The starting design is a 79-residue minibinder that lays its first helix across the photosystem II lipoprotein Psb27, with nonpolar contacts at both ends of the site and salt bridges between them.

Target sequence: MASLKISRPVARRLSVVASAQPQASSSRREVLGASVAAFSLLLSSSPAHAIFGFGDDEQLFNVYSSETTDILGKVKVTLSLDKDDPAKEDSVKSLRKDINQWVAKYRREPKVAGKPSFGNTYSALNALAGHFNSFGATAPIPKKRMDRLQKELDDATSLLSRNR

Starting design: SEEEEELERKLKRIEELYLEFQYDALEAYDDYKTAEFMAELRIKDKEEASERLREIYEKFMKKMRKVFEKFMKKIEEVL

The two are predicted to dock like this:
């Protein structure tokens, strides 16, 4: 038990810059970007041996739940845009970037990988990204495919609300 | 002409069938990619993961053959 547990409650103060909203990096969003970078620097101080981080697990699950709820909401917003809405293509582009970031982050987190919410979320995000890759940002999603997406999104949201 | 109108109806039907095929194929591919991702993430033993990935790929190929056969049968009915 020689490992030093480093518990850092400062994450919310340091919401930093690793380009949390890079496309919205128009003038009003640059301030948010700076906060993510400082947070990233704090995380890089090698906590490679989190042997008894029950508090670390709780923080991981809280962040996971928050970030996953957030991206599910962004999906719903993007899907609500009409195919002719001038914001549709930018919304899809932003969402695809967020999907890639969510996947890259959580593919390294085996503790969340077993959660049913993770499976439902990934399935929905993957299907949506596949649609945009194959048919383009503005192509309508057929009813059958949309019904499946909506069910997966709703199931994931419900599971997250129960910490699953 | 009647012949031109019938040809136009057939071509439109073929376009609809091809779009249906594209979505059937995409659905199969989505399921394959999701299963692949989950197997790689959740199965820690490398040999077990490799075997599961093979099973996932074979299931995908079998589904794709069915999707293609369904499409071809519908095309033949139009022709």
């Amino acid at each position: 038990m020689a490992s030093l547990k480093i518990s850092r409650p400062v994450a919310r103060r340091l919401s930093v810059v690793a380009s949390a909203q890079p496309q919205a990096s128009s003038s009003r969003r640059e301030v948010l970007g700076a906060s993510v970078a400082a947070f990233s620097l704090l995380l890089s101080s090698s906590p490679a041996h989190a042997i008894f981080g029950f508090g670390d697990d709780e923080q991981l699950f809280n962040v996971y739940s928050s970030e996953t709820t957030d991206i599910l909401g962004k999906v719903k917003v993007t899907l609500s845009l009409d195919k002719d809405d001038p914001a549709k293509e930018d919304s899809v582009k932003s969402l695809r970037k967020d999907i890639n970031q969510w996947v890259a982050k959580y593919r390294r987190e085996p503790k969340v990988a077993g959660k049913p919410s993770f499976g439902n979320t990934y399935s929905a995000l993957n299907a949506l990204a596949g649609h945009f890759n194959s048919f383009g940002a503005t192509a309508p999603i057929p009813k059958k495919r949309m019904d499946r997406l909506q069910k997966e999104l709703d199931d994931a949201t419900s599971l997250l609300s129960r910490n699953r | 002409s009647e012949e031109e109108e019938e040809l136009e109806r057939k071509l439109k039907r073929i376009e609809e069938l091809y779009l249906e095929f594209q979505y059937d194929a995409l659905e199969a591919y989505d399921d394959y990619k999701t299963a692949e991702f989950m197997a790689e993430l959740r199965i820690k033993d490398k040999e077990e993961a490799s075997e599961r990935l093979r099973e996932i790929y074979e299931k995908f190929m079998k589904k794709m053959r069915k999707v293609f056969e369904k499409f071809m049968k519908k095309i033949e009915e139009v022709l």

All structures and outcomes here are computed, with no experiment behind them. Each trial modifies the incumbent, the best design so far, and is compared with it. In the text, residues numbered above 100 are the target's and the rest are the binder's.

## Trial 1

What follows from Tyr23Asp and Met38Gln, where Tyr23 rests against His131, Phe135, Pro142 and Arg145, and Met38 against Phe118, Gly119 and Tyr122?

The variant ranks far worse and cannot be placed reliably. Polar side chains probably suit these largely nonpolar patches poorly, though either replacement could be responsible.

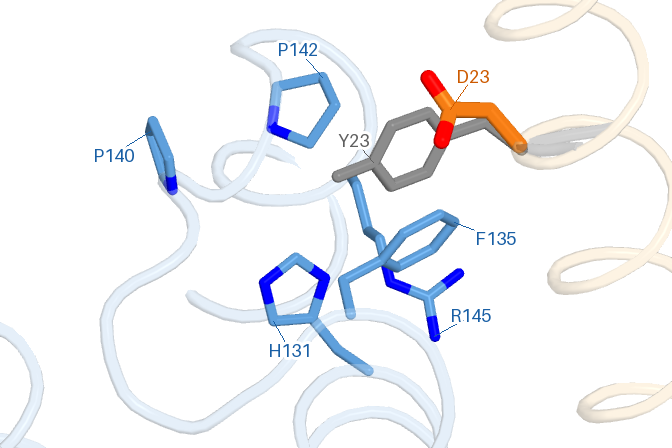
Tyr23Asp on the earlier pose near target His131, Phe135 and Arg145, with the old side chain gray, the new orange and target residues blue. In every panel, a dashed line is a polar contact in that particular model; some don't hold up in repeat predictions, and the text doesn't count them.

## Trial 2

Leu41 touches Arg107, Ala113 and Phe118, so how does Leu41Ile fare?

Computed binding goes up, making this the incumbent. Ile41 keeps Ala113 and Phe118 but leaves Arg107. The binder shifts, and Arg42 gains a hydrogen bond to the Lys115 backbone, so the new branching may help by reseating the helix.

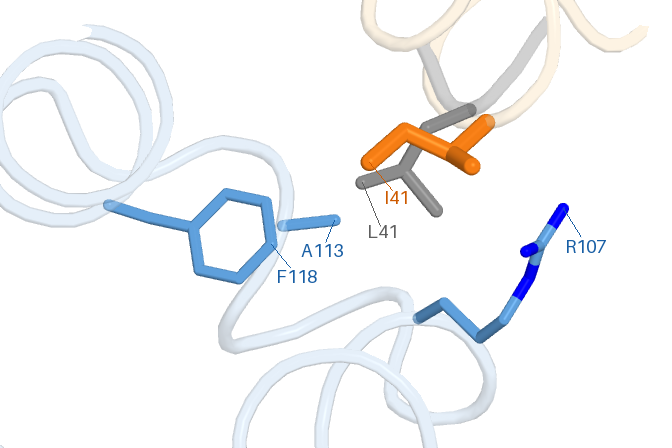
Leu41Ile near target Arg107, Ala113 and Phe118, with the old binder overlaid on the new pose.

## Trial 3

Does Asp45Ser matter, at a loop position with no lasting target contact?

The ranking hardly moves, and the incumbent stays. Although the pose shifts, serine makes no lasting contact either.

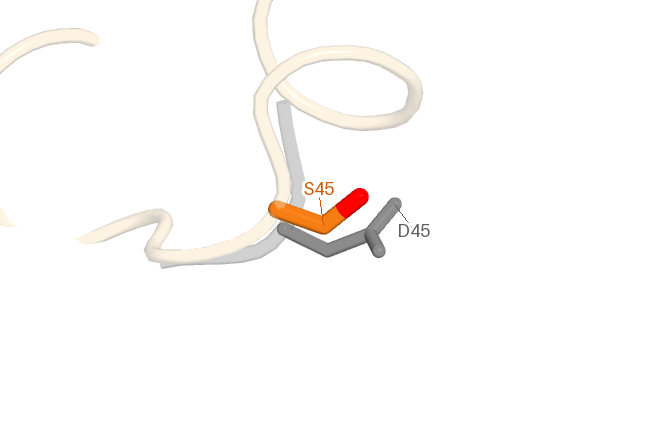
Asp45Ser, with no target residue near enough to draw.

## Trial 4

What about Glu40Pro with Phe60Tyr, when Glu40 only grazes Arg107 and Phe60, in the second helix, has no target partner?

The pair ranks lower and is dropped. Neither new residue engages the target, and in a shifted pose Met38 loses Tyr122 while Ile41 loses Phe118. Proline, which lacks a backbone amide hydrogen, may distort the binding helix.

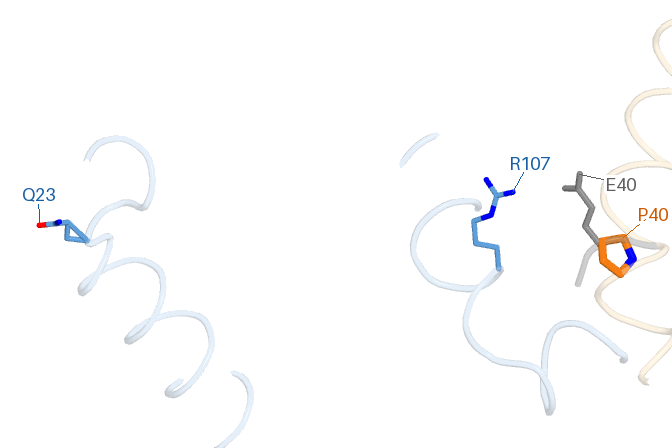
Glu40Pro with target Gln23 and Arg107.

## Trial 5

How do Tyr29Phe, Glu36Lys, Phe37Gln and Met38Gln fare together? The first two sites lack steady contacts, Phe37 lies against Val103, Arg107, Phe118 and Tyr122, and Met38 shares the last two partners.

They are predicted to destabilize the complex greatly, leaving no dependable pose. Two glutamines plausibly cover the target's aromatic patch poorly, but no replacement is isolated.

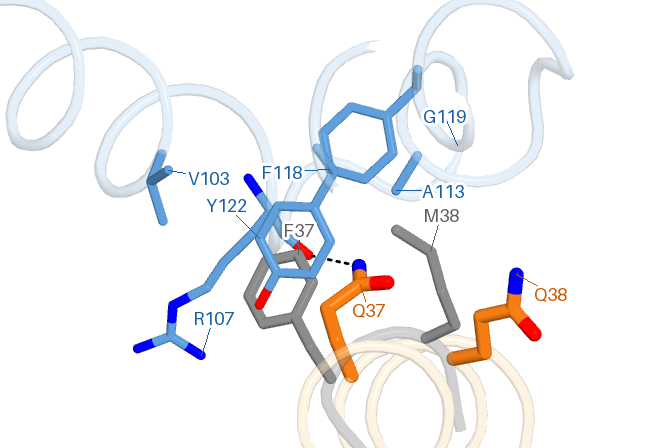
Phe37Gln and Met38Gln near target Val103, Arg107, Phe118 and Tyr122.

## Trial 6

What happens with Tyr23Phe and Phe37Trp? Tyr23 now also hydrogen-bonds to the Pro140 backbone, and Phe37 has its same four partners.

Computed binding falls steeply, and the binder's placement becomes uncertain. The missing hydroxyl or tryptophan's extra bulk could be the cause; this trial cannot separate them.

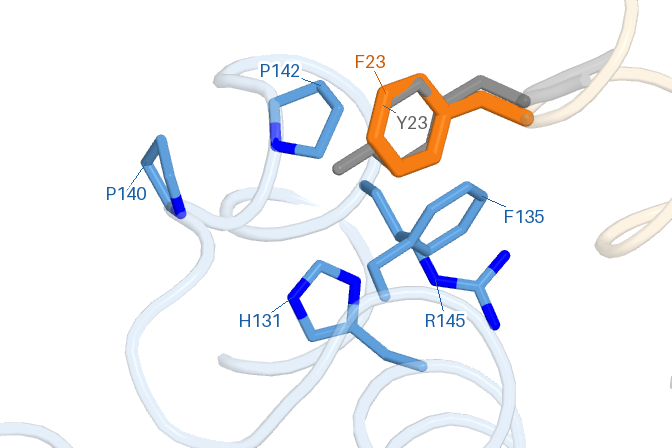
Tyr23Phe near target His131, Phe135, Pro140, Pro142 and Arg145.

## Trial 7

Asp31 forms a salt bridge with Arg148, so what does Asp31Tyr do?

It ranks about level and is not adopted. Tyr31 only brushes Arg148, which also loses Glu27 but pairs with Asp30. That substitute bridge may offset the losses.

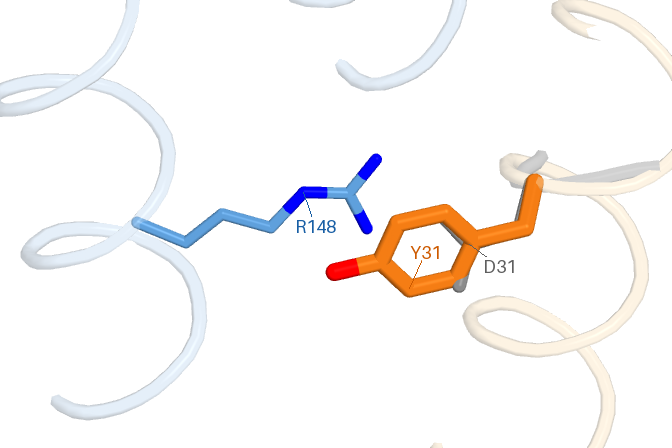
Asp31Tyr beside target Arg148.

## Trial 8

What comes of Phe37Ile, on the patch around Phe118, with Leu53Met, at a second-helix site without steady target contact?

This variant ranks worse. Ile37 retains Arg107 and Tyr122 but loses Val103 and Phe118, and Asp30 loses its backbone hydrogen bond with Asn126. Lys33 gains a bond to Asn126, and Glu40 and Ile41 engage Arg107, but these apparently cannot make up for the missing ring.

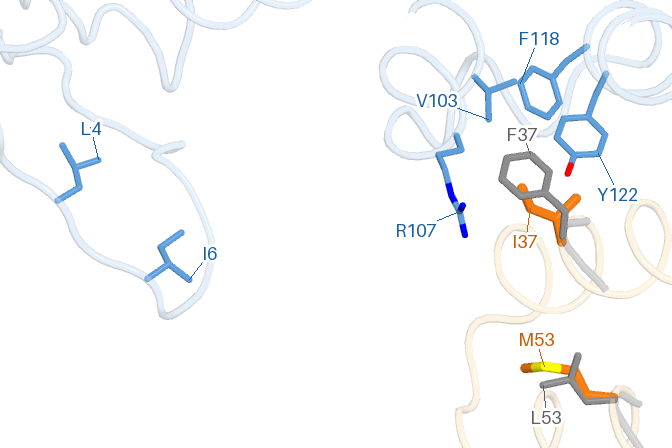
Phe37Ile and Leu53Met, with target residues including Val103, Arg107, Phe118 and Tyr122.

## Trial 9

Neither Tyr29 nor Glu36 steadily touches the target, so what is the effect of Tyr29Lys and Glu36His?

The design ranks higher and becomes the incumbent. The new residues make no steady contact either, but nearby Lys33 now lies against Asn126 and hydrogen-bonds to it. Any benefit seems indirect, and the contacts do not show which replacement supplies it.

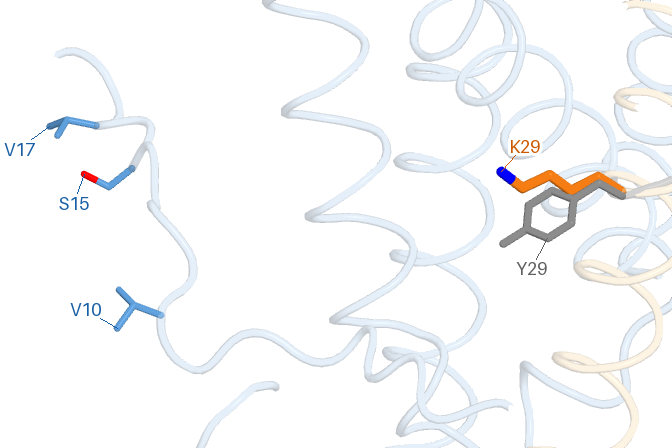
Tyr29Lys with target Val10, Ser15 and Val17.

## Trial 10

How do Leu19Ile, Asp30Glu, Glu40Asp and Lys44Leu fare? Leu19 skims Phe135 and Lys44 skims Pro110. Asp30 touches Ala127, has a backbone hydrogen bond with Asn126 and pairs with Arg145, while Glu40 now pairs with Arg107.

Computed binding goes down sharply. Glu30 preserves the aspartate's contacts, but the other three lose theirs. The shorter Asp40 may fail to reach Arg107, though that hardly explains so large a fall.

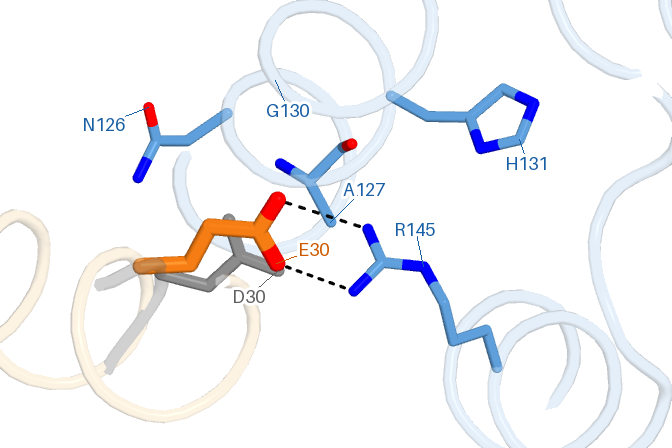
Asp30Glu near target Asn126, Ala127 and Arg145.

## Trial 11

What of Leu26Val and Phe37Tyr, when Leu26 meets Gly130, Phe135 and Arg145, and Phe37 sits by Val103 and Phe118?

Together they rank far lower. Val26 keeps only Phe135, and Tyr37 loses Val103. As the binder shifts, Tyr23 leaves His131 and Arg145, and Glu27 leaves Lys144. Valine may be too short, and the added hydroxyl may fit poorly beside nonpolar Val103.

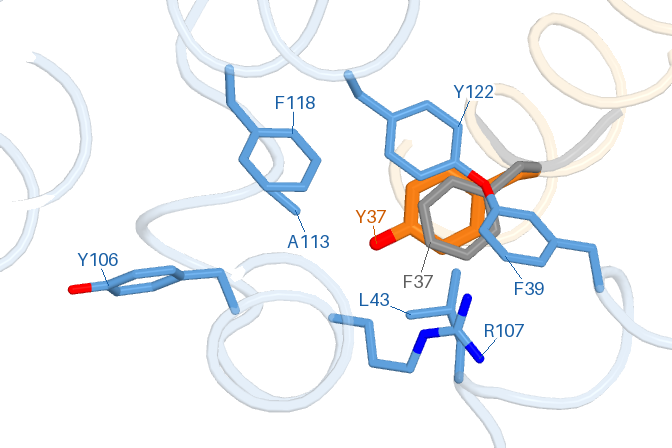
Phe37Tyr near target Arg107, Phe118 and Tyr122, with the old binder overlaid on the new pose.

## Trial 12

What results from Asp30Leu and Ile41Met, given that Asp30 engages Asn126, Ala127 and Arg145, and Ile41 touches Ala113 and Phe118?

The pair is predicted to destabilize the complex severely, and no trustworthy pose emerges. Leucine cannot form the Arg145 salt bridge, and methionine may seat the helix differently; either could contribute.

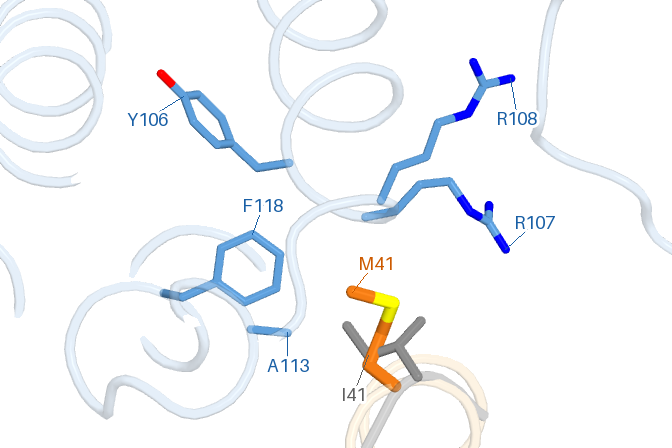
Ile41Met on the earlier pose near target Arg107, Ala113 and Phe118.

## Trial 13

How does the design respond to Gln22Leu, Lys33Gln, Met38Leu and Phe60Tyr? Gln22 touches Phe135, Lys33 bonds to Asn126, Met38 covers Phe118, Gly119 and Tyr122, and Phe60 has no target partner.

It ranks better and takes over as incumbent. Leu22 keeps Phe135, Gln33 keeps the Asn126 bond, Leu38 gives up only Tyr122, and Tyr60 stays out of contact. Ile41 gains Arg107, while Asp30 and Thr34 lose hydrogen bonds with Asn126. Leucine plausibly suits the Phe135 ring better than glutamine, but the credit cannot be divided.

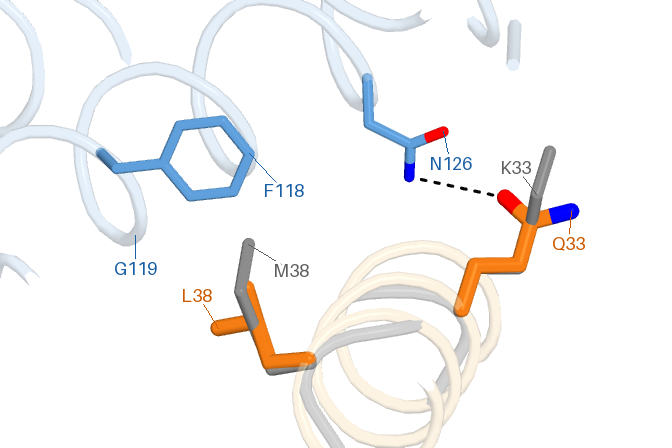
Met38Leu and Lys33Gln near target Phe118, Gly119 and Asn126, with the old binder overlaid on the new pose.

## Trial 14

What does Tyr23Phe do alongside Glu55Lys, when Tyr23 lies against His131, Phe135, Pro142 and Arg145, and Glu55 has no steady partner?

Computed binding is essentially unchanged, so the incumbent remains. Phe23 keeps all four contacts, and Lys55 makes none. The hydroxyl appears dispensable, which points to Phe37Trp in trial 6, although the background differs.

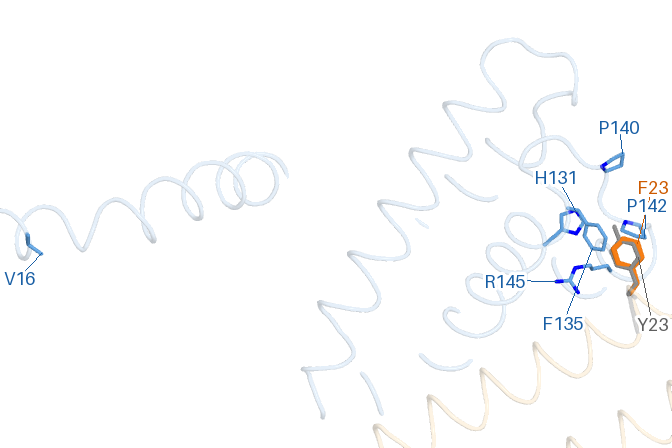
Tyr23Phe near target His131, Phe135, Pro142 and Arg145.

## Trial 15

How do Leu7Trp and Arg42Leu fare? Leu7 lacks steady target contact, while Arg42 touches Gly114 and hydrogen-bonds to the backbones of Ala113 and Lys115.

The variant ranks lower. Trp7 finds no partner, and Leu42 merely rests on Ala113. Gln33 gains packing against Asn126 and Ile41 against Pro110, but the lost hydrogen bonds probably matter more.

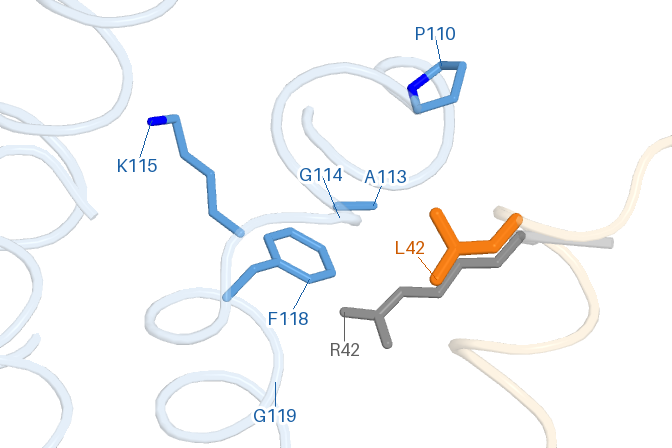
Arg42Leu near target Ala113, Gly114 and Lys115.

## Trial 16

What follows from Leu26Pro, Glu27Asp, Asp31Lys and Phe37Leu? Leu26 and Phe37 lie on the patches around Phe135 and Phe118, Glu27 pairs with Lys144 and Arg148, and Asp31 with Arg148.

Computed binding drops heavily, with no credible pose. A mid-helix proline, a shortened acid, a lysine facing arginine and a lost ring are all plausible causes.

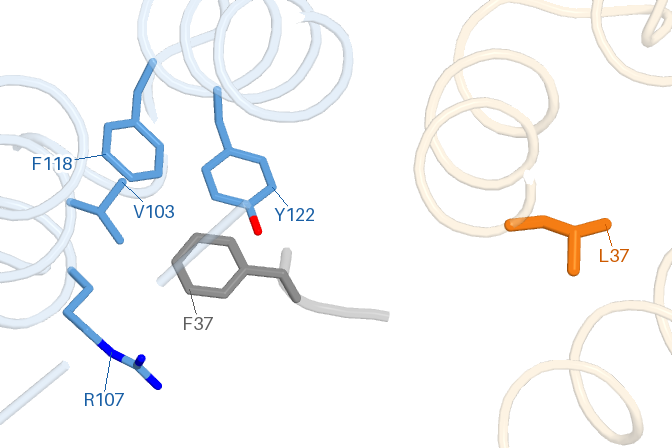
Phe37Leu on the earlier pose near target Val103, Arg107, Phe118 and Tyr122.

## What Psb27 wants from a binder

The best design comes from trial 13 and carries Gln22Leu, Tyr29Lys, Lys33Gln, Glu36His, Met38Leu, Leu41Ile and Phe60Tyr. It ranks far above the start, with a confidently predicted interface.

Final design: SEEEEELERKLKRIEELYLEFLYDALEAKDDYQTAHFLAEIRIKDKEEASERLREIYEKYMKKMRKVFEKFMKKIEEVL

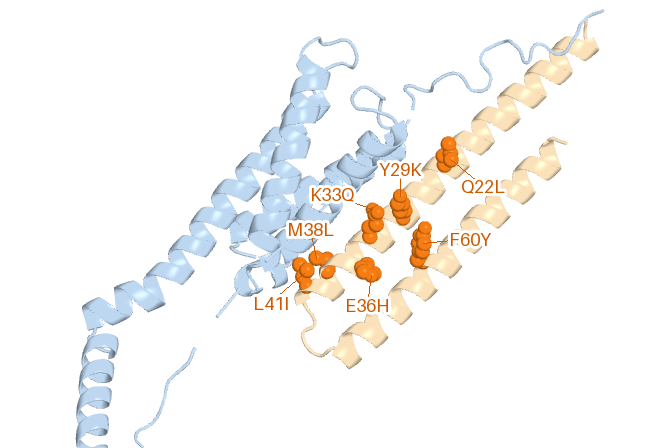
The final complex, with the target pale blue, the binder pale orange and side chains that differ from the start as orange spheres.

The predictions favor one helix spanning two largely nonpolar patches. Around the target's Phe135, they favor leucines at binder positions 22 and 26 and tyrosine or phenylalanine at 23. Around Phe118, they favor Phe37, Leu38 and Ile41, with Arg42 bonding to the target's backbone. Between the patches, Glu27 and Asp30 face basic Lys144, Arg145 and Arg148, Gln33 bonds to Asn126, and Thr34 rests on Tyr122 and Ser123. The bridge from Asp31 appears replaceable.

The predictions argue against proline in the binding helix, polar residues such as Asp23 or Gln38, leucine at 30 or 42, and replacing Phe37, where every alternative came in a lower-ranked design. These replacements were all made alongside others, so each warning is an inference.